Student: A methionine sits in the middle of this site, on a helical stretch with other greasy residues and several acidic ones nearby. The target is an Hpt domain-containing protein from Ferrimonas, possibly just one domain of it.

Target sequence: MGQQGVIMAGVMDKDKIAQLAQDAGEDMLPMLLEVFLEELVHSQQELAQAGSAELAPVAHKIKGSAATFGASALYNASGTLESVAKGIEVGDPGILKHECLEIIQRTLQIYKSEFNIGQ

Starting nanobody: DVQLVESGGGLVQPGGSLRLSCAASGDISSIRIMGWYRQAPGKQRELVATIKQSDRTRYADSVKGRFTISRDNAKNTVYLQMNSLRPEDTAVYYCNAVSLSGGILNLGYWGQGTLVTVSS

Predicted complex (target, then binder):
Amino acid sequence: MGQQGVIMAGVMDKDKIAQLAQDAGEDMLPMLLEVFLEELVHSQQELAQAGSAELAPVAHKIKGSAATFGASALYNASGTLESVAKGIEVGDPGILKHECLEIIQRTLQIYKSEFNIGQ
Amino acid sequence: DVQLVESGGGLVQPGGSLRLSCAASGDISSIRIMGWYRQAPGKQRELVATIKQSDRTRYADSVKGRFTISRDNAKNTVYLQMNSLRPEDTAVYYCNAVSLSGGILNLGYWGQGTLVTVSS
């Protein structure tokens, strides 16, 4: 098992997605997942353009969406970025922004593949 | 929060047409999906049609080709055009909105419902 397998295991919380389907109805789940991915594409652009004053609020929004849709790796990465951007935690905001952008891309790929979105 | 006001229900003969309207107000910028559900007596509520902010639409198989969902952004209103109506389309029709604001998903904005009766 390579490092890619560990990364994929931590990207998606399938139990959280199953609970979302129960709460919203199975028929709504595909539409909700499409909304999530559309929000992630927008957030990726927003984060890429963010200056230092914008990092914390953008990261906070991404963290909230990640929590709602079970995107565990993104939740952790955006939460760390938010804490560092607020000065609560020590870290390099530029490095963490780049890592968060990479994890958004991975999350998009995994969710599209797992739920066959874009057909 | 979001408020939804439905109109357009009524009594119509089989083969007829009806147009439902759902006007949205309040935190409109947070709305990501609007749609129509229906509930016939003794049945569970079922999804009829949805429209996303991107104007992509989805329909239940039972209404494809007969119903059209559309949106007027200037009026913040979603419509359901129902053509070739059948007695099995008789139901209370509910407008629904799904919002996403600051990562918080709210599935539960509903109108009060409007009755559609298709009968000879």

How do they fit together?

Tutor: Every structure and outcome here is a computed prediction, with no experimental measurement behind it. Numbering runs sequentially along each chain, without an antibody scheme. The methionine is target M31, touched by binder I33 in CDR1 and T50, K52 and R58 in CDR2. Target M28, L32 and V35 extend the hydrophobic patch, while E34, E38 and E39 pair with the binder's basic side chains. CDR3 reaches target T68 and F69. Each mutant is compared with its parent, the best design so far.

Student: What does V98Y/G103D do?

Tutor: It is predicted to weaken binding sharply. Binder V98 only grazes target M28 and L32, whereas tyrosine packs on both and hydrogen-bonds to the A24 backbone. However, binder G103's backbone hydrogen bond to target T68 disappears, with aspartate resting on G64 instead. Binder L107 also leaves target L32. Either mutation could be responsible.

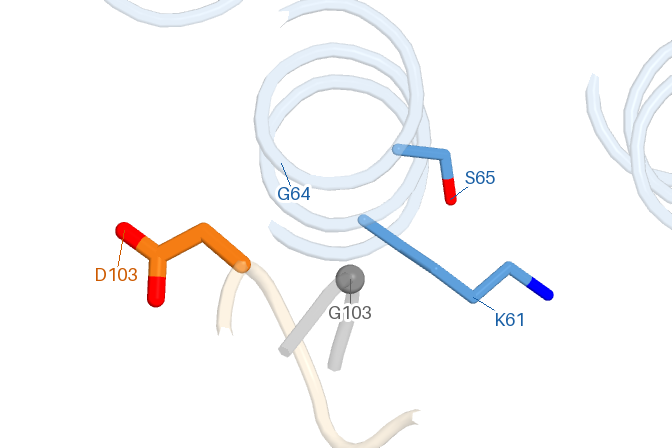
G103D beside target K61, G64 and S65, with the old side chain gray, the new one orange and target residues blue. These views use one predicted model apiece and draw its polar contacts as dashes; a bond that most other predictions lack is treated as absent in the text.

Student: And I28T/I33V/K52L/G102L?

Tutor: Predicted affinity falls. Shortening binder I33 to valine gives up target M28 and L32. Leucine at binder 52 lies against target E34 and E38 but cannot keep lysine's salt bridges, although binder S54 gains a hydrogen bond to E38. The other mutations make little or no contact.

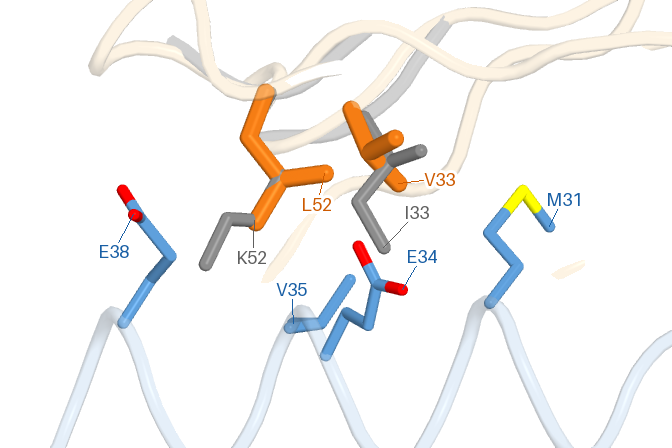
K52L and I33V near target M31, E34, V35 and E38, with the old binder laid onto the new pose.

Student: How about R32G/R56S?

Tutor: That is computed to be highly unfavorable, and no reliable binding arrangement emerges. In the parent, binder R32 lies on target V35 and forms a salt bridge with E39, while binder R56 just brushes target E34. Removing positive charge opposite these glutamates is a plausible cause.

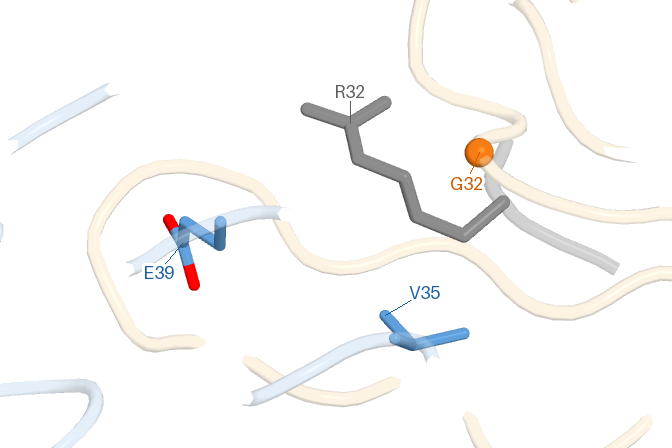
R32G with target V35 and E39.

Student: What happens with I33F/T50P?

Tutor: The pair is predicted to diminish binding. Phenylalanine reaches the same target residues as binder I33, so its bulk adds no partners. Proline keeps target M31 but loses M28, and it may distort the binder's strand because it lacks a backbone NH. Binder R58 also loses its salt bridge to target E34.

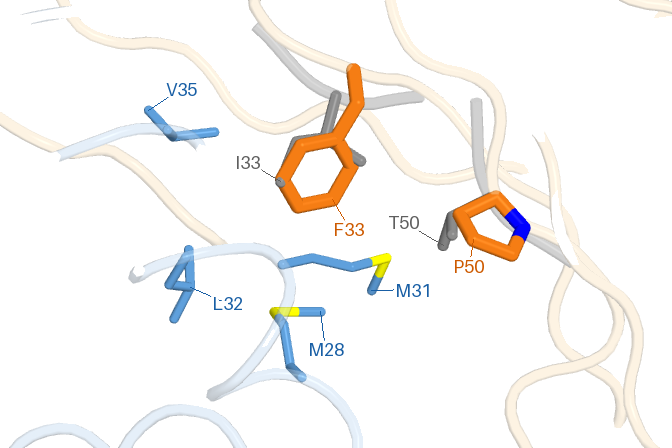
I33F and T50P with target M28, M31, L32 and V35.

Student: And T50W/K52H?

Tutor: Predicted affinity drops. Tryptophan adds target D27 to the M28 and M31 contacts of binder T50, but binder I33 comes off M28. Histidine, usually uncharged, keeps target M31 without the bridges to E34 and E38. Crowding or lost charge could each contribute.

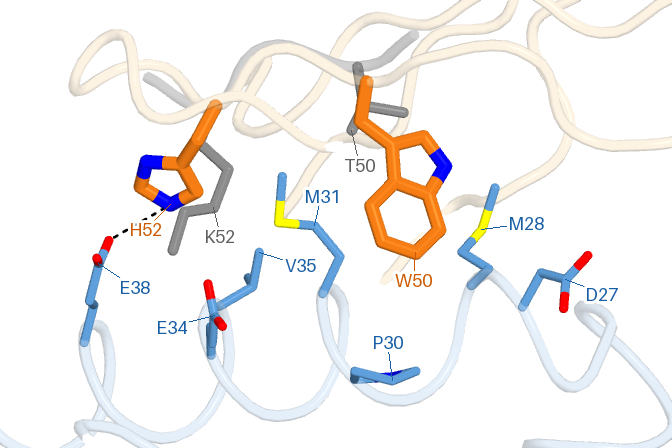
K52H and T50W among target D27, M28, M31, E34 and E38.

Student: What about R56K/S99T?

Tutor: This mutant is predicted to strengthen binding and becomes the parent. Where binder R56 hardly meets target E34, lysine forms a salt bridge with it. Neither residue at binder 99 makes steady contact. A better-placed charge is the likely explanation, though threonine could act indirectly.

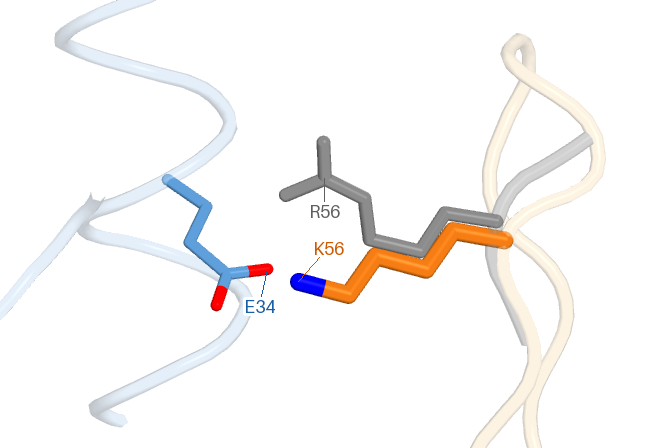
R56K with target E34.

Student: How does I33W/K52R/K56Y/L107I fare?

Tutor: Predicted affinity falls steeply, leaving no trustworthy model of the complex. Tryptophan may be too large where binder I33 meets target M28, M31 and V35, and tyrosine cannot reproduce binder K56's salt bridge. The mutations also alter binder K52, paired with target E34 and E38, and binder L107, against target D23, A24 and L32. No single cause can be picked out.

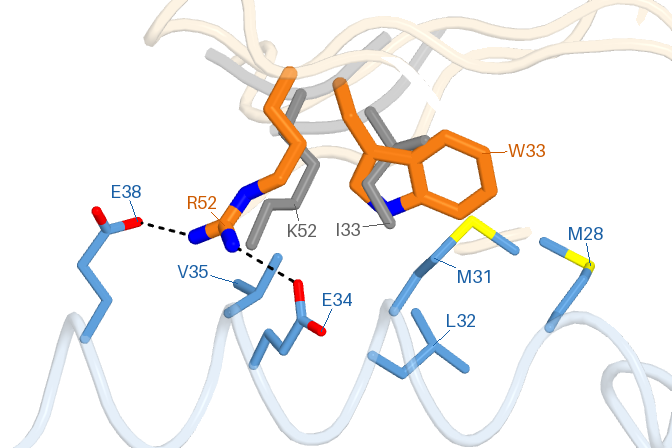
I33W and K52R with target M28, M31, L32, E34, V35 and E38.

Student: And S29F/L100Y?

Tutor: It is computed to be unfavorable. Binder L100 touches target E39, while tyrosine also covers V35 and F69 and hydrogen-bonds to S65. Binder 29 has no steady contact before or after. These contacts don't explain the loss, though phenylalanine might disturb CDR1 itself.

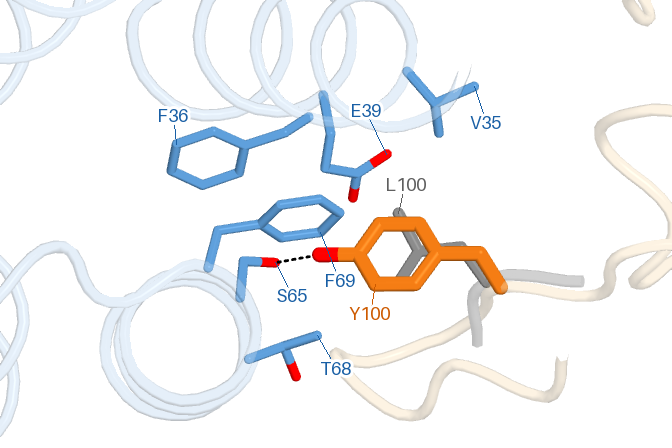
L100Y near target V35, E39, S65 and F69.

Student: What comes of K52L/T57S?

Tutor: Predicted affinity rises, and both mutations carry forward. Binder 52 trades its salt bridges to target E34 and E38 for packing on M31 and E34, and S57 grazes M31. Binder S54 now hydrogen-bonds to target E38 and binder L100 reaches target F69, although binder R58 loses its bridge to E34. Leucine may suit this edge of the greasy patch while K56 and S54 attend to the glutamates. K52L also appears in an earlier, unfavorable mutant, so its companions or the parent seem to matter.

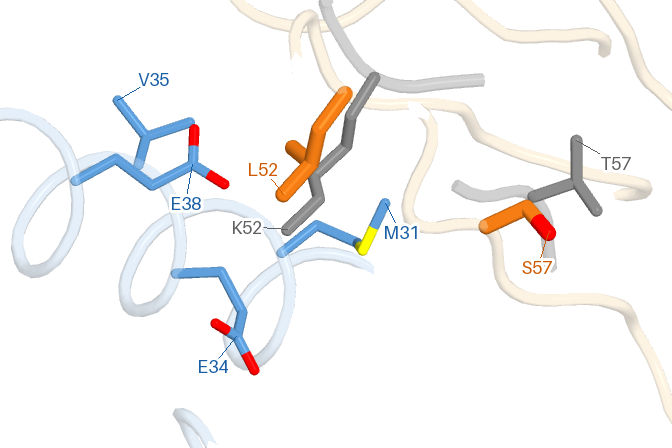
K52L and T57S with target M31, E34, V35 and E38.

Student: Then R32K/I51L/L52I/V98Y?

Tutor: Together they are predicted to diminish binding greatly. Lysine preserves binder R32's contacts, isoleucine at binder 52 shifts from target E34 to V35, and binder 51 loses a faint touch on target M31. Tyrosine again lodges against target A24, M28 and L32, and again binder L107 leaves L32. That repetition suggests crowding by Y98, though it is never mutated alone.

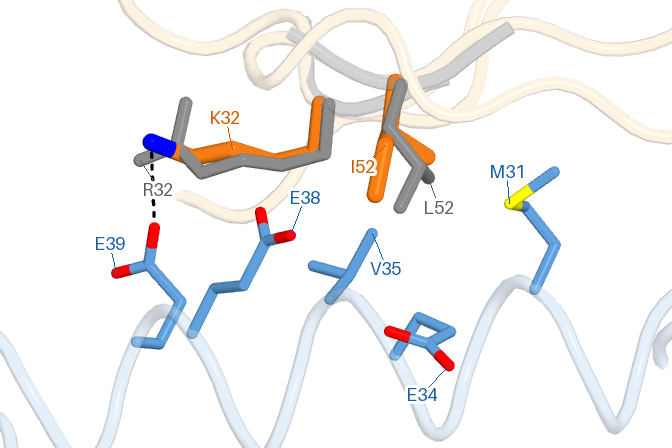
L52I and R32K with target M31, E34, V35, E38 and E39.

Student: And I51E/K56Q/L100I/L105V?

Tutor: Predicted affinity falls a long way. Glutamine removes binder K56's salt bridge to target E34, though binder R58 picks one up. Binder 100 swaps target E39 and F69 for V35, and binder 105 swaps target L32 for F69. E51 makes no steady contact and puts a charge at a position that usually faces the nanobody's core.

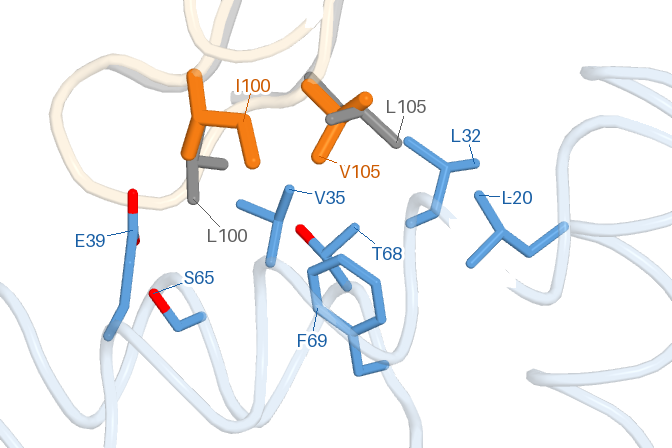
L105V and L100I near target L32, V35, E39, T68 and F69.

Student: What does I28T/Q53R/L100Y/G102A do?

Tutor: It is predicted to boost binding, making it the new parent. Tyrosine keeps binder L100's contacts with target E39 and F69, adds S65 and T68, and hydrogen-bonds to S65. Its ring and hydroxyl seem suited to this partly polar surface. Binder R32 also gains a salt bridge to target E38 and packs on E39. The other mutated positions make no steady contact. Since L100Y is unfavorable alongside S29F on an earlier parent, it cannot take sole credit.

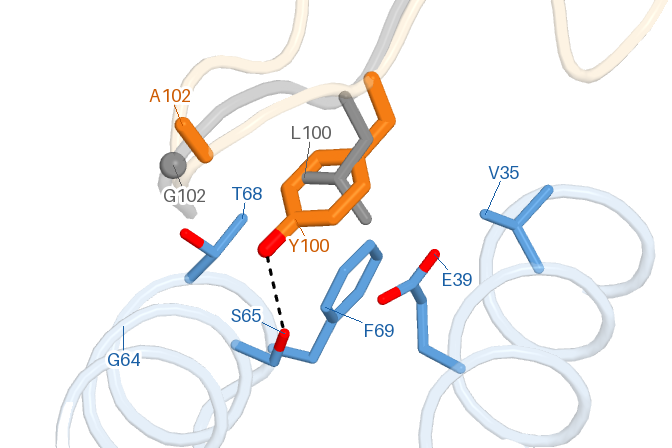
L100Y and G102A near target E39, G64, S65, T68 and F69.

Student: How about K56Q/L105I?

Tutor: The pair is computed to be strongly unfavorable. Glutamine still hydrogen-bonds to target E34 but lacks binder K56's salt bridge and its bond to the target Q119 backbone. Isoleucine moves binder 105 from target T68 to L32 and F69, and binder Y100 loses T68 too. Both the missing charge and the changed branching may matter.

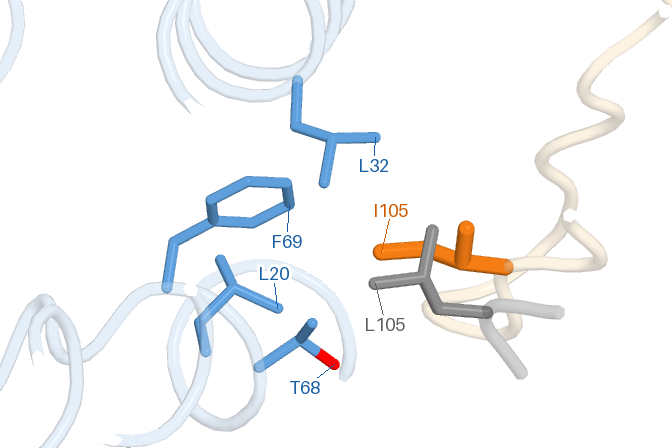
L105I with target L20, L32, T68 and F69.

Student: And T50S/I51F/L52R/R58Q?

Tutor: This combination is predicted to weaken binding considerably. Arginine at binder 52 restores salt bridges to target E34 and E38, but binder S50 and Y37 both lose target M28. Binder 58 trades packing on target P30 and M31 for a hydrogen bond to the D27 backbone, and F51 has no steady contact. Added charge pairs apparently fail to offset the thinner cover on the methionines.

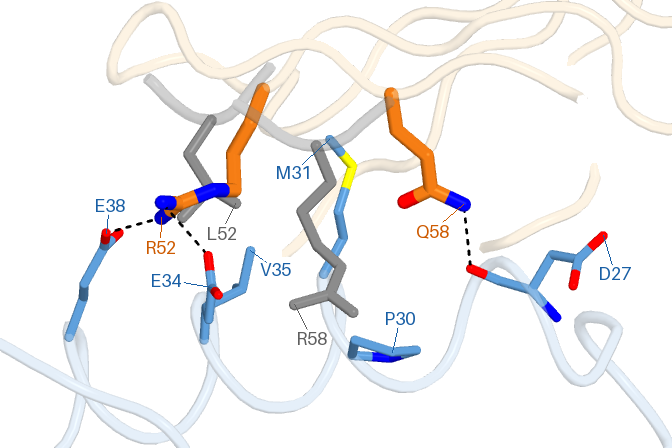
L52R and R58Q near target D27, P30, M31, E34 and E38.

Student: What happens with I33V/V98T/Y100L/L105G?

Tutor: Predicted affinity plunges, and the binder has no dependable placement. The mutations shorten binder I33 on the greasy patch, make V98 polar near target M28 and L32, remove the hydroxyl that bonds to target S65, and strip the side chain resting on target T68. The losses may well add up.

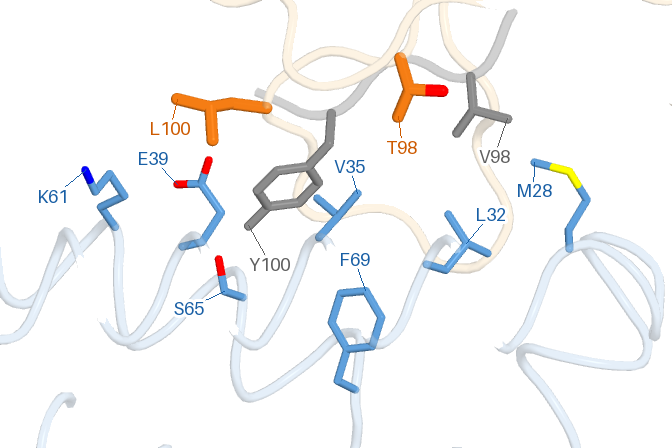
Y100L and V98T near target M28, L32, E39, S65 and F69.

Student: And S30T/K56H/Y100L/I104V?

Tutor: That is predicted to diminish binding markedly. Histidine hydrogen-bonds to target E34 without binder K56's salt bridge. Leucine keeps target E39 and F69 but gives up binder Y100's hold on S65 and T68, and binder R32 loses its bridge to target E38. Binder 30 and 104 have no steady contact, which points toward the other mutations.

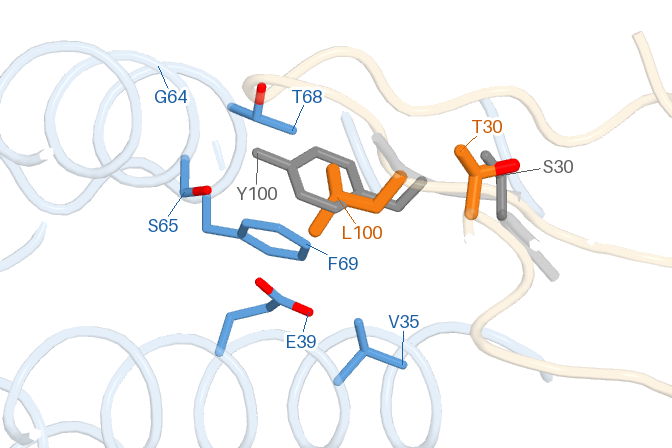
Y100L and S30T near target E39, S65, T68 and F69.

Student: What about R32S/T50Y?

Tutor: It is computed to be very unfavorable, and the binder shifts on the target. Serine keeps target V35 but loses binder R32's salt bridges to E38 and E39. Tyrosine keeps target M31 but loses M28, while binder I33 slips off M28 and L32. Lost charge and extra bulk could both drive the movement.

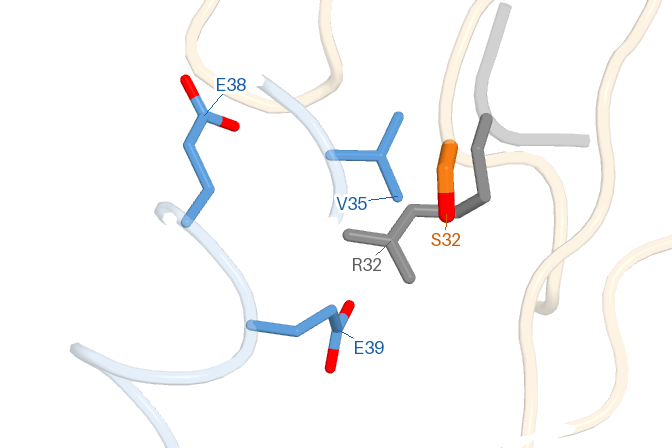
R32S with target V35, E38 and E39.

Student: And S54I/L105T?

Tutor: Predicted affinity falls sharply. Isoleucine cannot make binder S54's hydrogen bond to target E38, although binder R53 gains a salt bridge there. Threonine only skims target T68, where binder L105 packs. Binder Y100 loses target T68 and F69, and binder G103 loses its backbone bond, suggesting that L105 helps seat CDR3.

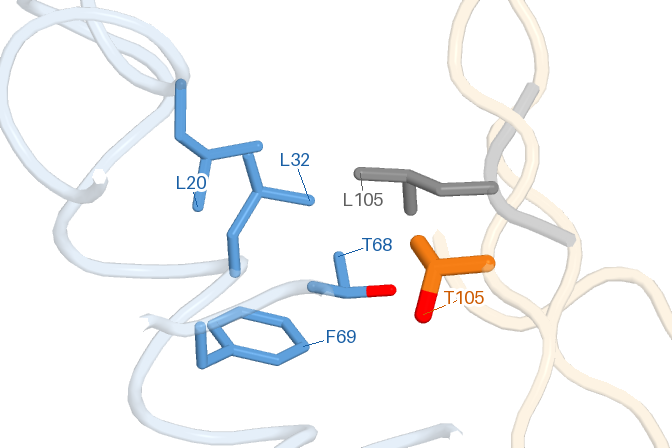
L105T with target L20, L32, T68 and F69.

Student: Which design comes out best overall?

Tutor: The one carrying I28T/K52L/Q53R/R56K/T57S/S99T/L100Y/G102A. Its predicted binding is far stronger than the starting nanobody's, and its modelled interface is confident.

Final sequence: DVQLVESGGGLVQPGGSLRLSCAASGDTSSIRIMGWYRQAPGKQRELVATILRSDKSRYADSVKGRFTISRDNAKNTVYLQMNSLRPEDTAVYYCNAVTYSAGILNLGYWGQGTLVTVSS

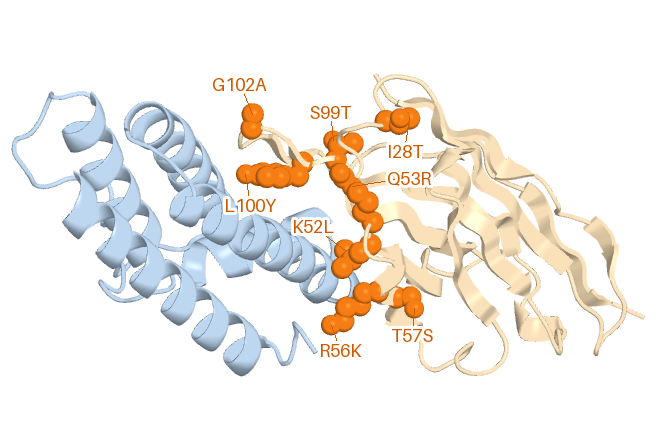
The whole final complex, with the target pale blue, the binder pale orange and side chains that differ from the start as orange spheres.

Student: So what does this target want from a binder?

Tutor: The predictions favor moderately sized side chains over target M28, M31, L32 and V35, supplied by binder I33, T50, L52 and L107, with support from Y37, L47 and R58. The acidic edge favors well-placed partners: binder R32 for target E38 and E39, binder K56 for target E34, and the small hydroxyl of binder S54 for target E38. Around target S65, T68 and F69, the favored arrangement is binder Y100, L105 and the backbone hydrogen bond from G103.

The predictions argue against aromatic bulk at binder 33, 50 or 98, against shrinking 33, against removing the charge at 32 or 56, and against replacing L105. Because these mutations always come in combination, each preference is an inference, and extra contacts at one position are no guarantee of higher predicted affinity.